A binder for this site on an HNH domain-containing protein from Microbacteriaceae had to cover a mixed surface, in which nonpolar helical side chains lay near charged residues and a loop bearing proline and serine. The chemical problem was to bury the hydrocarbon while leaving the polar groups with partners or access to water. The binder was a 112-residue nanobody (VHH). All structures and outcomes were computed, with each effect inferred by comparing modelled interfaces, and none was measured.

Target sequence: MAGRDKSTKARQFRADMKAIWQAINQACGICGQATIDWDAPPNQPDSFELDHIHPLVRRPDLEFEPSNVRPSHHRCNRSRGAGRPMAVVGETSEAW

Starting design: EVQLVESGGGLVQAGGSLRLSCVASGITISTRALAWYRQPPGNERDWVATIKGDTTVYADSVKGRFTVSRDNAKNTLYLQMNSLEPEDTATYYCWDMDSRIWGQGTLVTVSS

A model of the two together, with the target as the first chain:
């Protein structure tokens, strides 16, 4: 029951934030470029991602705080991922 | 330092109108994405409206009743609230997207 209410809230929050950011063509919060493709399918390089500034695993209390979210490109979100290396096996000199 | 100060809240009867103000310092509001949020008693903060440049976007629950505007000379954001309903009872906050700064809030109570 509580998880179902949270799931509904999460969908509405994401939809609201995307609607706001798309309307004003908000720049990617990681790279600063206003080039997010708001209509692209998921997992394209320029696809929209909602990025939690303080990750949910550390700050679940901030999940729905507008101050804790920003839009990002999928590619920028993937590259920034919480200090994890790029998923390029055996390569340390190629940074993406 | 960015500071946002809301005012204009109060008690109003259903069907009435009220205008809220948010006076900003430390930023120039004409260049910012600014928003109104509200927190009904015992509930989480909900988005109301956002303005940037000539673009304004509203939550469905307030479309047609609420209007956001700015006075750039006074560095002030406004929320005009018409046709108020008891469900509009909340503390209203303004918010600057870039600095992530909230105002202190102003309480609006709508009685039937």
């Amino acid at each position: 029951m509580a998880g179902r209410d949270k799931s509904t809230k999460a969908r509405q929050f994401r939809a609201d934030m995307k609607a706001i950011w798309q309307a004003i063509n908000q720049a990617c919060g990681i790279c600063g470029q206003a080039t997010i493709d708001w209509d692209a399918p998921p997992n394209q390089p320029d696809s929209f991602e909602l990025d939690h500034i303080h990750p949910l695993v550390r700050r679940p209390d901030l999940e729905f705080e507008p101050s804790n979210v920003r839009p990002s490109h999928h590619r920028c979100n993937r590259s920034r991922g919480a200090g994890r290396p790029m998923a390029v096996v055996g390569e340390t000199s190629e940074a993406w | 330092e960015v500071q946002l100060v809301e005012s204009g809240g109060g008690l109003v009867q259903a069907g009435g109108s009220l205008r809220l103000s948010c006076v900003a310092s430390g930023i120039t509001i004409s260049t910012r994405a600014l928003a109104w949020y509200r927190q009904p008693p015992g509930n989480e903060r909900d988005w109301v409206a956002t303005i940037k440049g000539d673009t304004t976007v509203y939550a469905d629950s307030v479309k047609g009743r609420f209007t956001v505007s700015r006075d750039n000379a006074k560095n002030t954001l406004y929320l005009q609230m018409n046709s108020l309903e008891p469900e509009d009872t909340a503390t209203y906050y303004c918010w600057d997207m870039d600095s992530r700064i909230w105002g202190q809030g102003t309480l609006v109570t709508v009685s039937s």

Numbering is sequential along each chain and follows no antibody scheme. Residues belong to the binder unless assigned to the target.

In the starting model, CDR2 lay along the target's helical surface, with T50 on target I20, K52 on target I24, and T55 and V57 on target A23. In CDR3, M97 met target W21 and I24, R100 rested on target S67, and W95 covered target P66 and S67, hydrogen bonding to the serine. From the framework, Y37 and W102 contacted target P66, W47 lay against target D16 and I20, and E44 formed a salt bridge with target K9. This design was the first running best.

## Variant 1: A33L/V57F

The entry for A33L/V57F was a large predicted regression from the running best. A33, in CDR1, had grazed target I24, while V57 had sat against target A23. The variant could not be placed reliably, so its contacts were unknown. Both side chains grew, which made crowding against the helix a plausible cause.

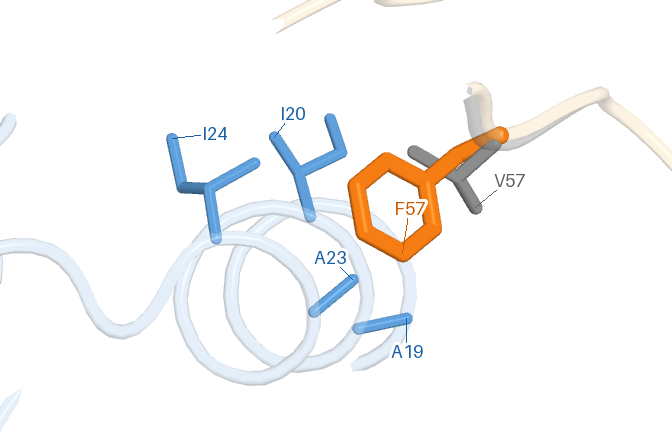
V57F near target A19, I20, A23 and I24, overlaid on the earlier pose, with the old side chain gray, the new one orange and target residues blue. Each close-up shows one of several predicted models, with close polar atoms joined by dashes; the text follows the consensus of the predictions, so the two can differ.

## Variant 2: D98G/R100Y

In our computational screen, D98G/R100Y was predicted to weaken binding. Neither aspartate nor glycine at CDR3 position 98 made a lasting target contact. Y100 kept target S67 and reached target I53, and W102 also met the serine. However, T55 left target A23, and W95 lost its hydrogen bond to target S67. Glycine may have loosened the loop.

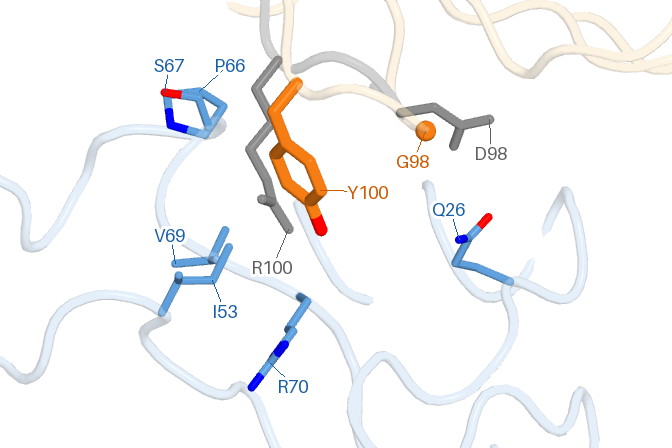
D98G/R100Y with target Q26, I53, P66, S67, V69 and R70.

## Variant 3: A33E/T50E

For A33E/T50E, the model expected binding to fall sharply. The original residues had faced target I24 and I20, respectively, and no dependable pose emerged once they were replaced. Carboxylates are costly to strip of water, and these isoleucine side chains could have offered no compensating charge or hydrogen bond.

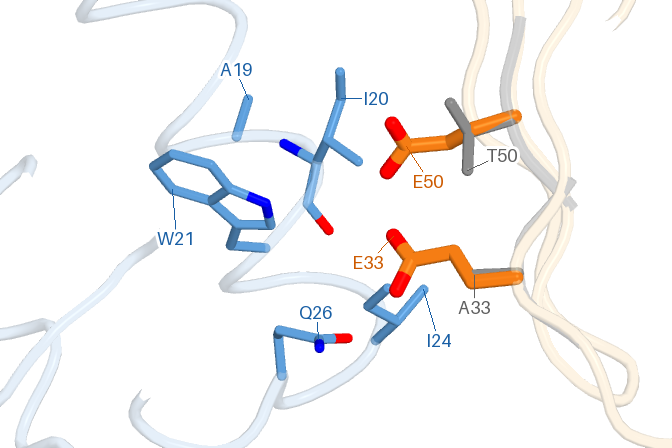
A33E/T50E overlaid on the earlier pose, near target A19, I20, W21, I24 and Q26.

## Variant 4: T50I/R100I

Carrying T50I/R100I, the binder was predicted to attach less firmly. I50 retained the contact with target I20, but I100 only brushed target S67, against which arginine had packed. Framework R45 gained a salt bridge to target E65, while the T55 contact with target A23 and the W95 hydrogen bond disappeared. Isoleucine's short, nonpolar side chain may have been a poor partner for the serine.

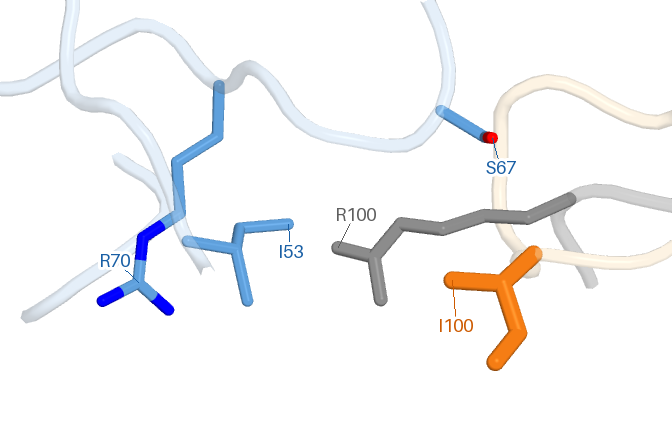
R100I with target I53, S67 and R70.

## Variant 5: T55D/R100F

T55D/R100F registered as a large predicted step down from the running best. D55 made only marginal contact with target A23, possibly because a carboxylate gains little from a methyl group. F100 stayed on target S67 and M97 reached target I20, but W95 no longer hydrogen bonded to the serine.

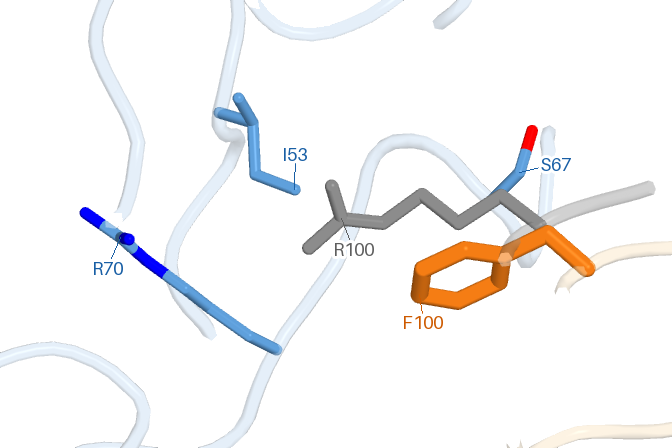
R100F with target I53, S67 and R70.

## Variant 6: M97F/R100I

The screen predicted that M97F/R100I would weaken binding. F97 added target I20 to methionine's contacts with target W21 and I24, and I100 remained on target S67. New hydrogen bonds joined K52 to the backbone of target I24 and W102 to target E65. Yet T50, T55 and V57 all lost their packing on the helix, suggesting that the gains came at the expense of CDR2.

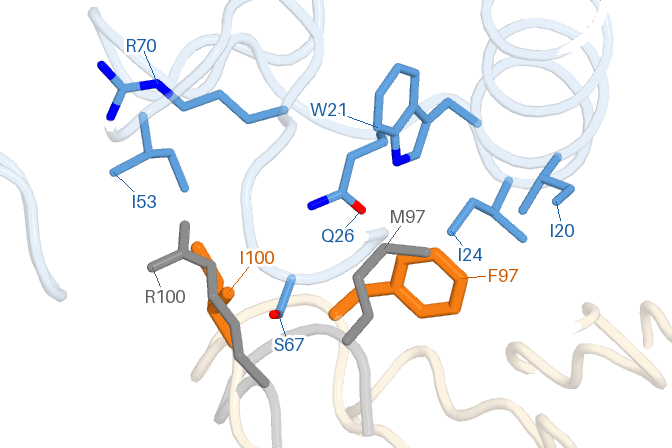
M97F/R100I with target I20, W21, I24, Q26, I53, S67 and R70.

## Variant 7: S99A/R100H

With S99A/R100H, the model expected binding to fall. The pose shifted, and H100 lay on target I53 instead of S67. A99 grazed target S93, where the original CDR3 serine had made no stable contact. D98 gained a hydrogen bond to target Q26 and T50 reached target I24, but these apparently did not offset the loss of T55 packing and the W95 hydrogen bond.

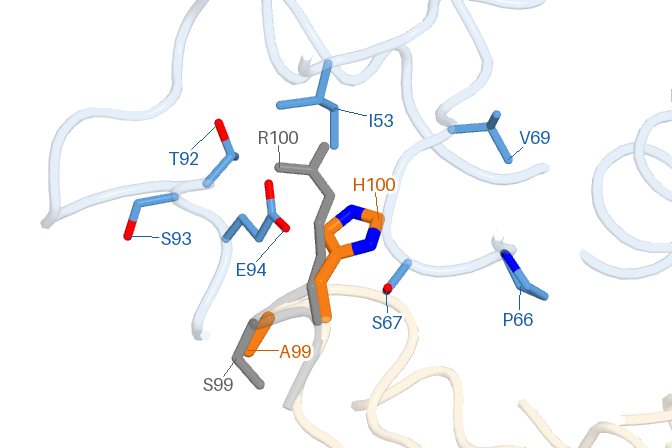
S99A/R100H with target I53, P66, S67, V69, T92, S93 and E94, the old binder overlaid on the new pose.

## Variant 8: A33S/K52L

Bearing A33S/K52L, the binder was expected to hold the target less firmly. S33 lost alanine's light touch on target I24, whereas L52 covered both target I20 and I24. T55 and V57 left target A23, with V57 moving to target A19. At target K9, a backbone hydrogen bond involving R45 replaced the E44 salt bridge. The wider nonpolar contact at position 52 thus came with a possibly unfavorable rearrangement of CDR2.

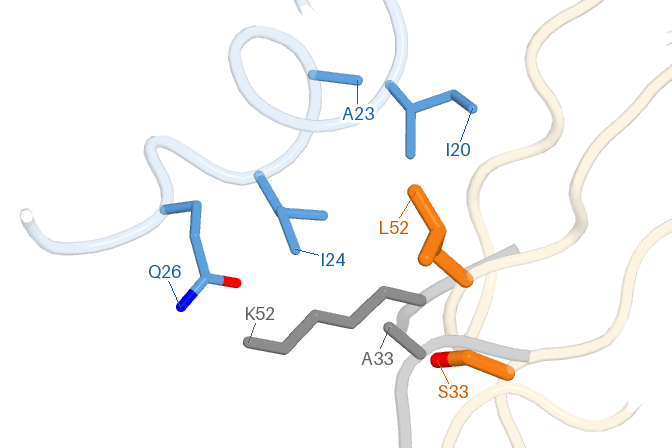
A33S/K52L with target I20, A23, I24 and Q26.

## Variant 9: W95V/R100H

The entry for W95V/R100H was a predicted regression. Valine reproduced neither tryptophan's packing on target P66 and S67 nor its hydrogen bond, consistent with the loss of the broad indole ring and its NH donor. H100 moved from the serine to target I53 and R70. T50 exchanged target I20 for I24, and T55 left target A23.

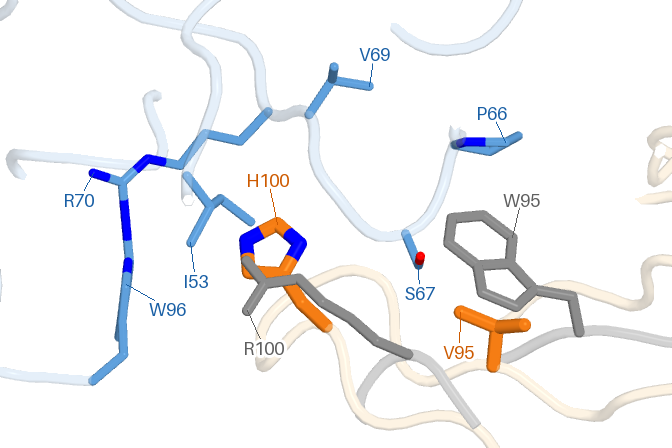
W95V/R100H with target I53, P66, S67, V69, R70 and W96.

## Variant 10: T55P/D98W

In the screen, T55P/D98W was predicted to weaken binding greatly. T55 had contacted target A23, D98 had lacked a steady partner, and the variant's position on the target was unresolved. Proline could have distorted the CDR2 turn, or tryptophan could have disturbed CDR3.

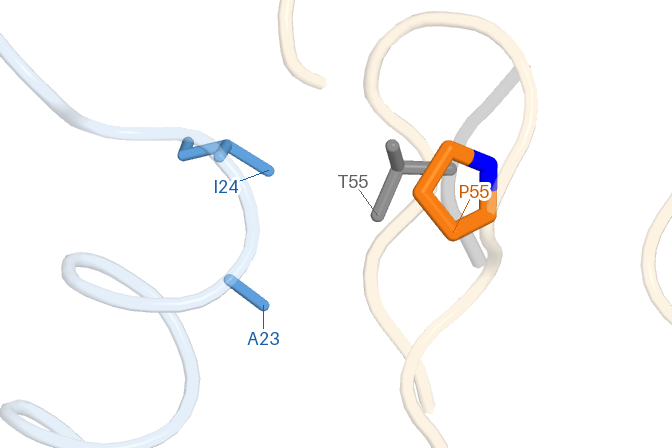
T55P overlaid on the earlier pose, near target A23 and I24.

## Variant 11: A33F/M97N

For A33F/M97N, the model expected a steep fall in binding. F33 reached further than alanine, packing on target I20 and I24, but N97 gave up methionine's contacts with target W21 and I24. The E44 salt bridge and W95 hydrogen bond were also lost. A short polar amide probably suited this nonpolar patch poorly, although the bulky new ring may also have been responsible.

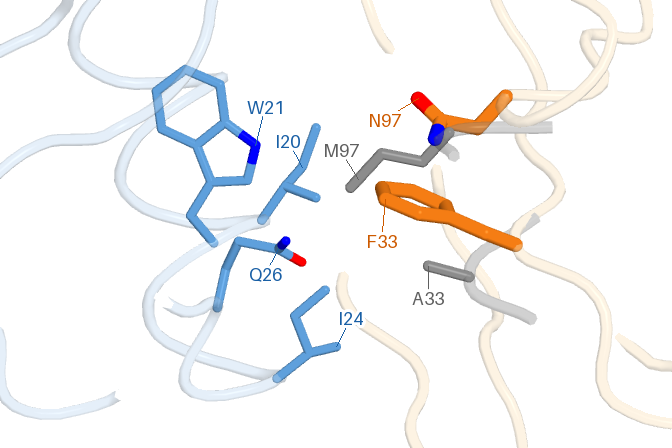
A33F/M97N with target I20, W21, I24 and Q26.

## Variant 12: T50I/R100N

Carrying T50I/R100N, the binder was predicted to attach about as firmly as the running best, which was retained. I50 stayed on target I20, and N100 both packed on target S67 and hydrogen bonded to its backbone. T55 and V57 left target A23, and the W95 hydrogen bond was lost. This variant differed from the poorer T50I/R100I only at position 100, so asparagine was preferable to isoleucine in this setting, plausibly because of the backbone bond.

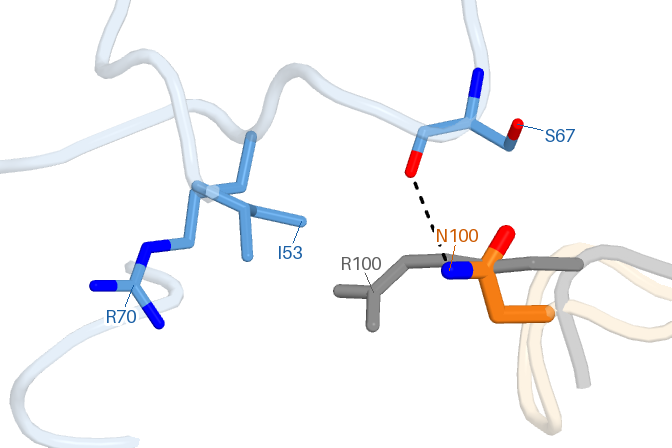
R100N with target I53, S67 and R70.

## Variant 13: K52H/D98P

K52H/D98P registered as a predicted decline from the running best. H52 preserved lysine's contact with target I24. P98, unlike aspartate, packed on the target's terminal W96, as did R100, while binder W95 lost its hydrogen bond to target S67. Proline may have reshaped CDR3 unfavorably, but the contacts gave no clear explanation.

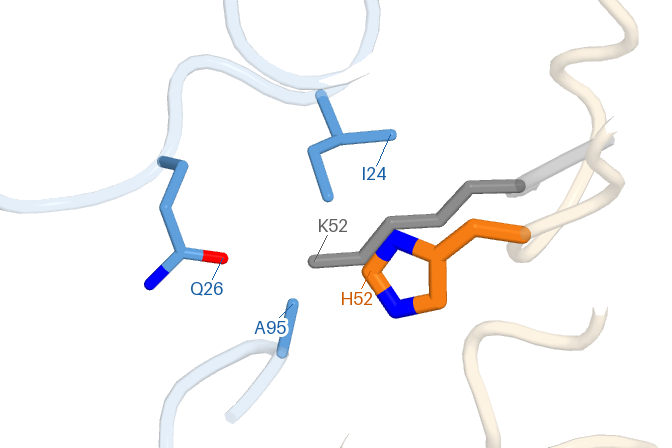
K52H with target I24, Q26 and A95.

## Variant 14: A33I/R100Y

In the screen, A33I/R100Y was predicted to strengthen binding, and it became the running best. I33 lightly touched target I24 and now also Q26, while Y100 kept target S67. R45 gained a backbone hydrogen bond with target K9, but the E44 salt bridge, the W95 hydrogen bond and M97's contact with target I24 were lost. These changes did not readily explain the gain. Since R100Y had fared worse alongside D98G, its partner substitution evidently mattered.

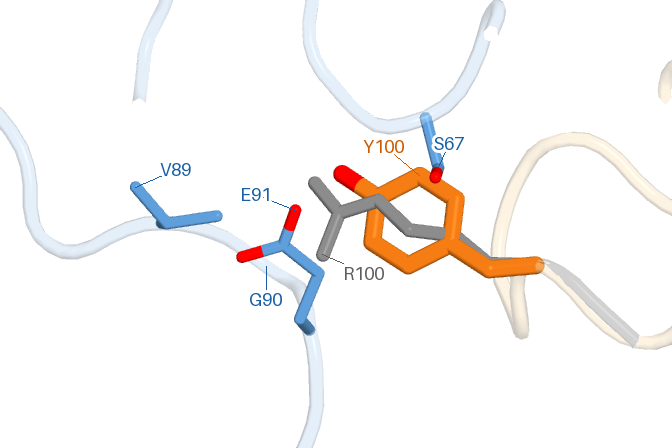
R100Y with target S67, V89, G90 and E91, the old binder overlaid on the new pose.

## Variant 15: V57W/Y100H

For V57W/Y100H, the model expected binding to fall far below that of the new running best. V57 had rested on target A23 and Y100 on target S67, but the variant had no trustworthy placement. Together with the variant containing V57F, this suggested limited room for a ring at position 57, although histidine at position 100 had also accompanied earlier declines.

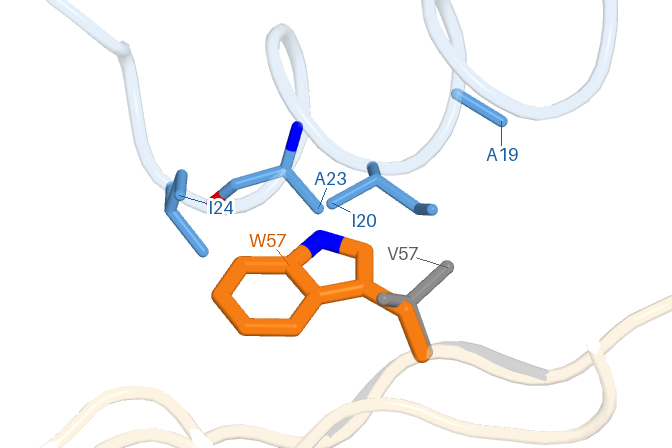
V57W overlaid on the earlier pose, near target A19, I20, A23 and I24.

## Variant 16: T50I/T55D

With T50I/T55D, the binder was predicted to attach far less firmly. The threonines had contacted target I20 and A23, and no reliable complex was obtained without them. T50I had been tolerated alongside R100N, whereas both variants containing T55D fell sharply, making the charge beside target A23 the likelier cause.

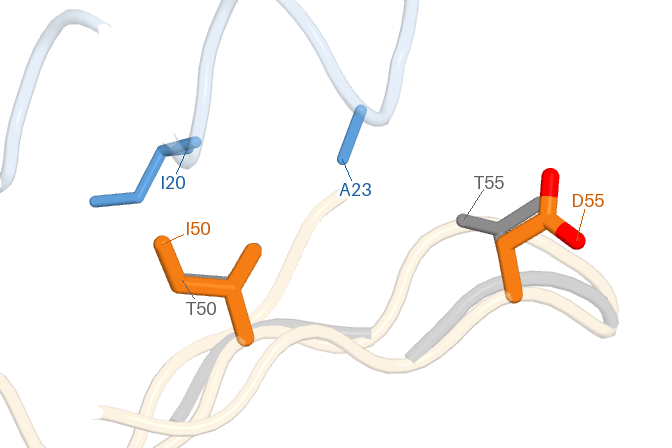
T50I/T55D overlaid on the earlier pose, near target I20 and A23.

## Variant 17: T55M/W95K

The entry for T55M/W95K was a large predicted regression, with no settled pose. The substitutions lengthened the side chain facing target A23 and replaced the ring on target P66 with a flexible cation. Either could have disrupted nonpolar packing.

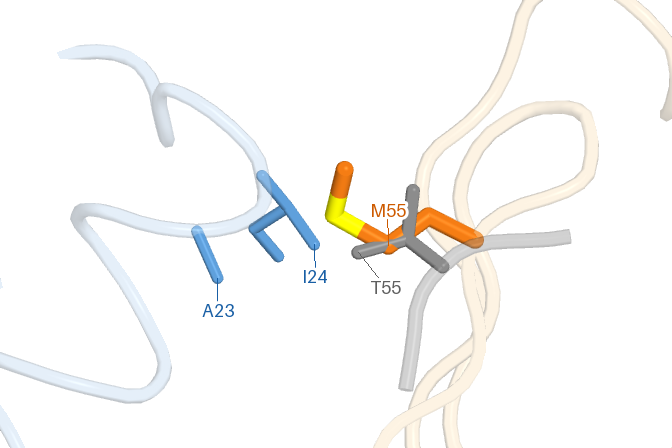
T55M with target A23 and I24.

## Variant 18: T50N/D98E

The screen predicted that T50N/D98E would weaken binding substantially, and the variant's contacts could not be established. Asparagine lacked the branched, methyl-bearing side chain that T50 had presented to target I20. That seemed the more direct explanation, since D98 had no stable target contact and glutamate kept its charge.

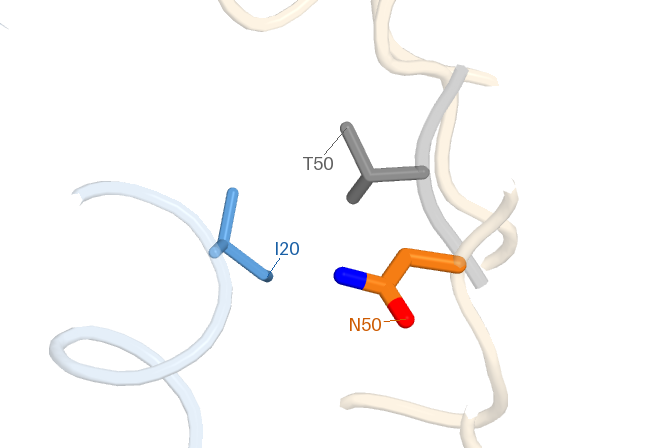
T50N with target I20.

## Variant 19: I33V/Y100K

For I33V/Y100K, the model expected binding to rise, and this variant became the running best. Although smaller, V33 packed against target I24, which isoleucine had only grazed. K100 retained tyrosine's packing on target S67 and added a hydrogen bond to its backbone. Valine may have fitted the space more closely, and lysine combined a hydrocarbon stem with a polar donor, but their contributions were not separated.

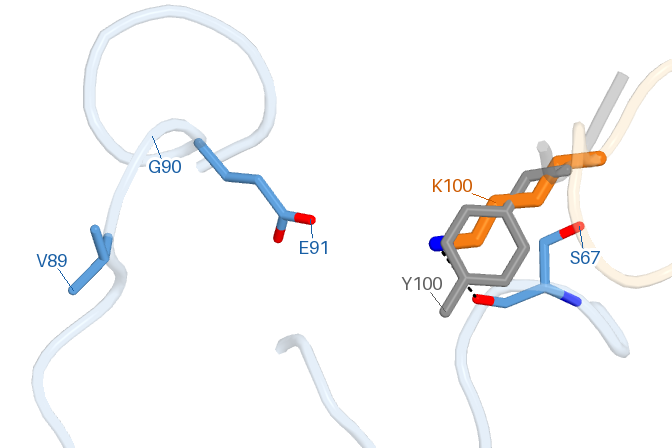
Y100K with target S67, V89, G90 and E91.

## Final design and site preferences

The last variant was the best overall. It differed from the start by A33V/R100K and was predicted to bind far better, with a confidently modelled interface.

Final design: EVQLVESGGGLVQAGGSLRLSCVASGITISTRVLAWYRQPPGNERDWVATIKGDTTVYADSVKGRFTVSRDNAKNTLYLQMNSLEPEDTATYYCWDMDSKIWGQGTLVTVSS

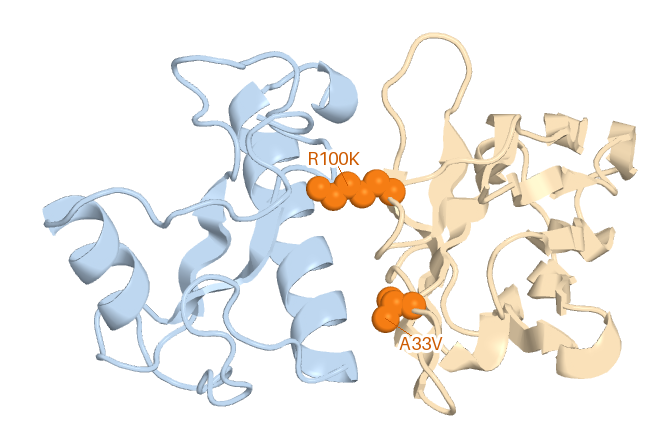
The whole final complex, with the target pale blue, the binder pale orange and side chains that differ from the start as orange spheres.

The predictions favored compact, largely nonpolar packing on the target's helical surface: V33 and the stem of K52 on target I24, T50 and W47 on target I20, and T55 and V57 on target A23. Valine or isoleucine at position 33 appeared in both improvements, and position 50 tolerated isoleucine in one combination.

At the target loop, they favored retaining Y37, W95 and W102 around target P66, with hydrogen bond donors at target S67. In the final model, W95 again bonded to that serine, and K100 bonded to its backbone, as asparagine had also done. Target K9 was held by a D46 salt bridge and a backbone hydrogen bond involving R45, although these framework positions were never varied.

The predictions disfavored variants with acids facing the nonpolar patch at positions 33, 50 or 55, aromatic rings at 33 or 57, or any tested replacement of T55, W95, M97 or D98. Because substitutions always came in pairs, these individual preferences remained inferences. Overall, the models favored a close fit on the helix and polar pairing at the serine, and additional contacts alone did not ensure a predicted gain.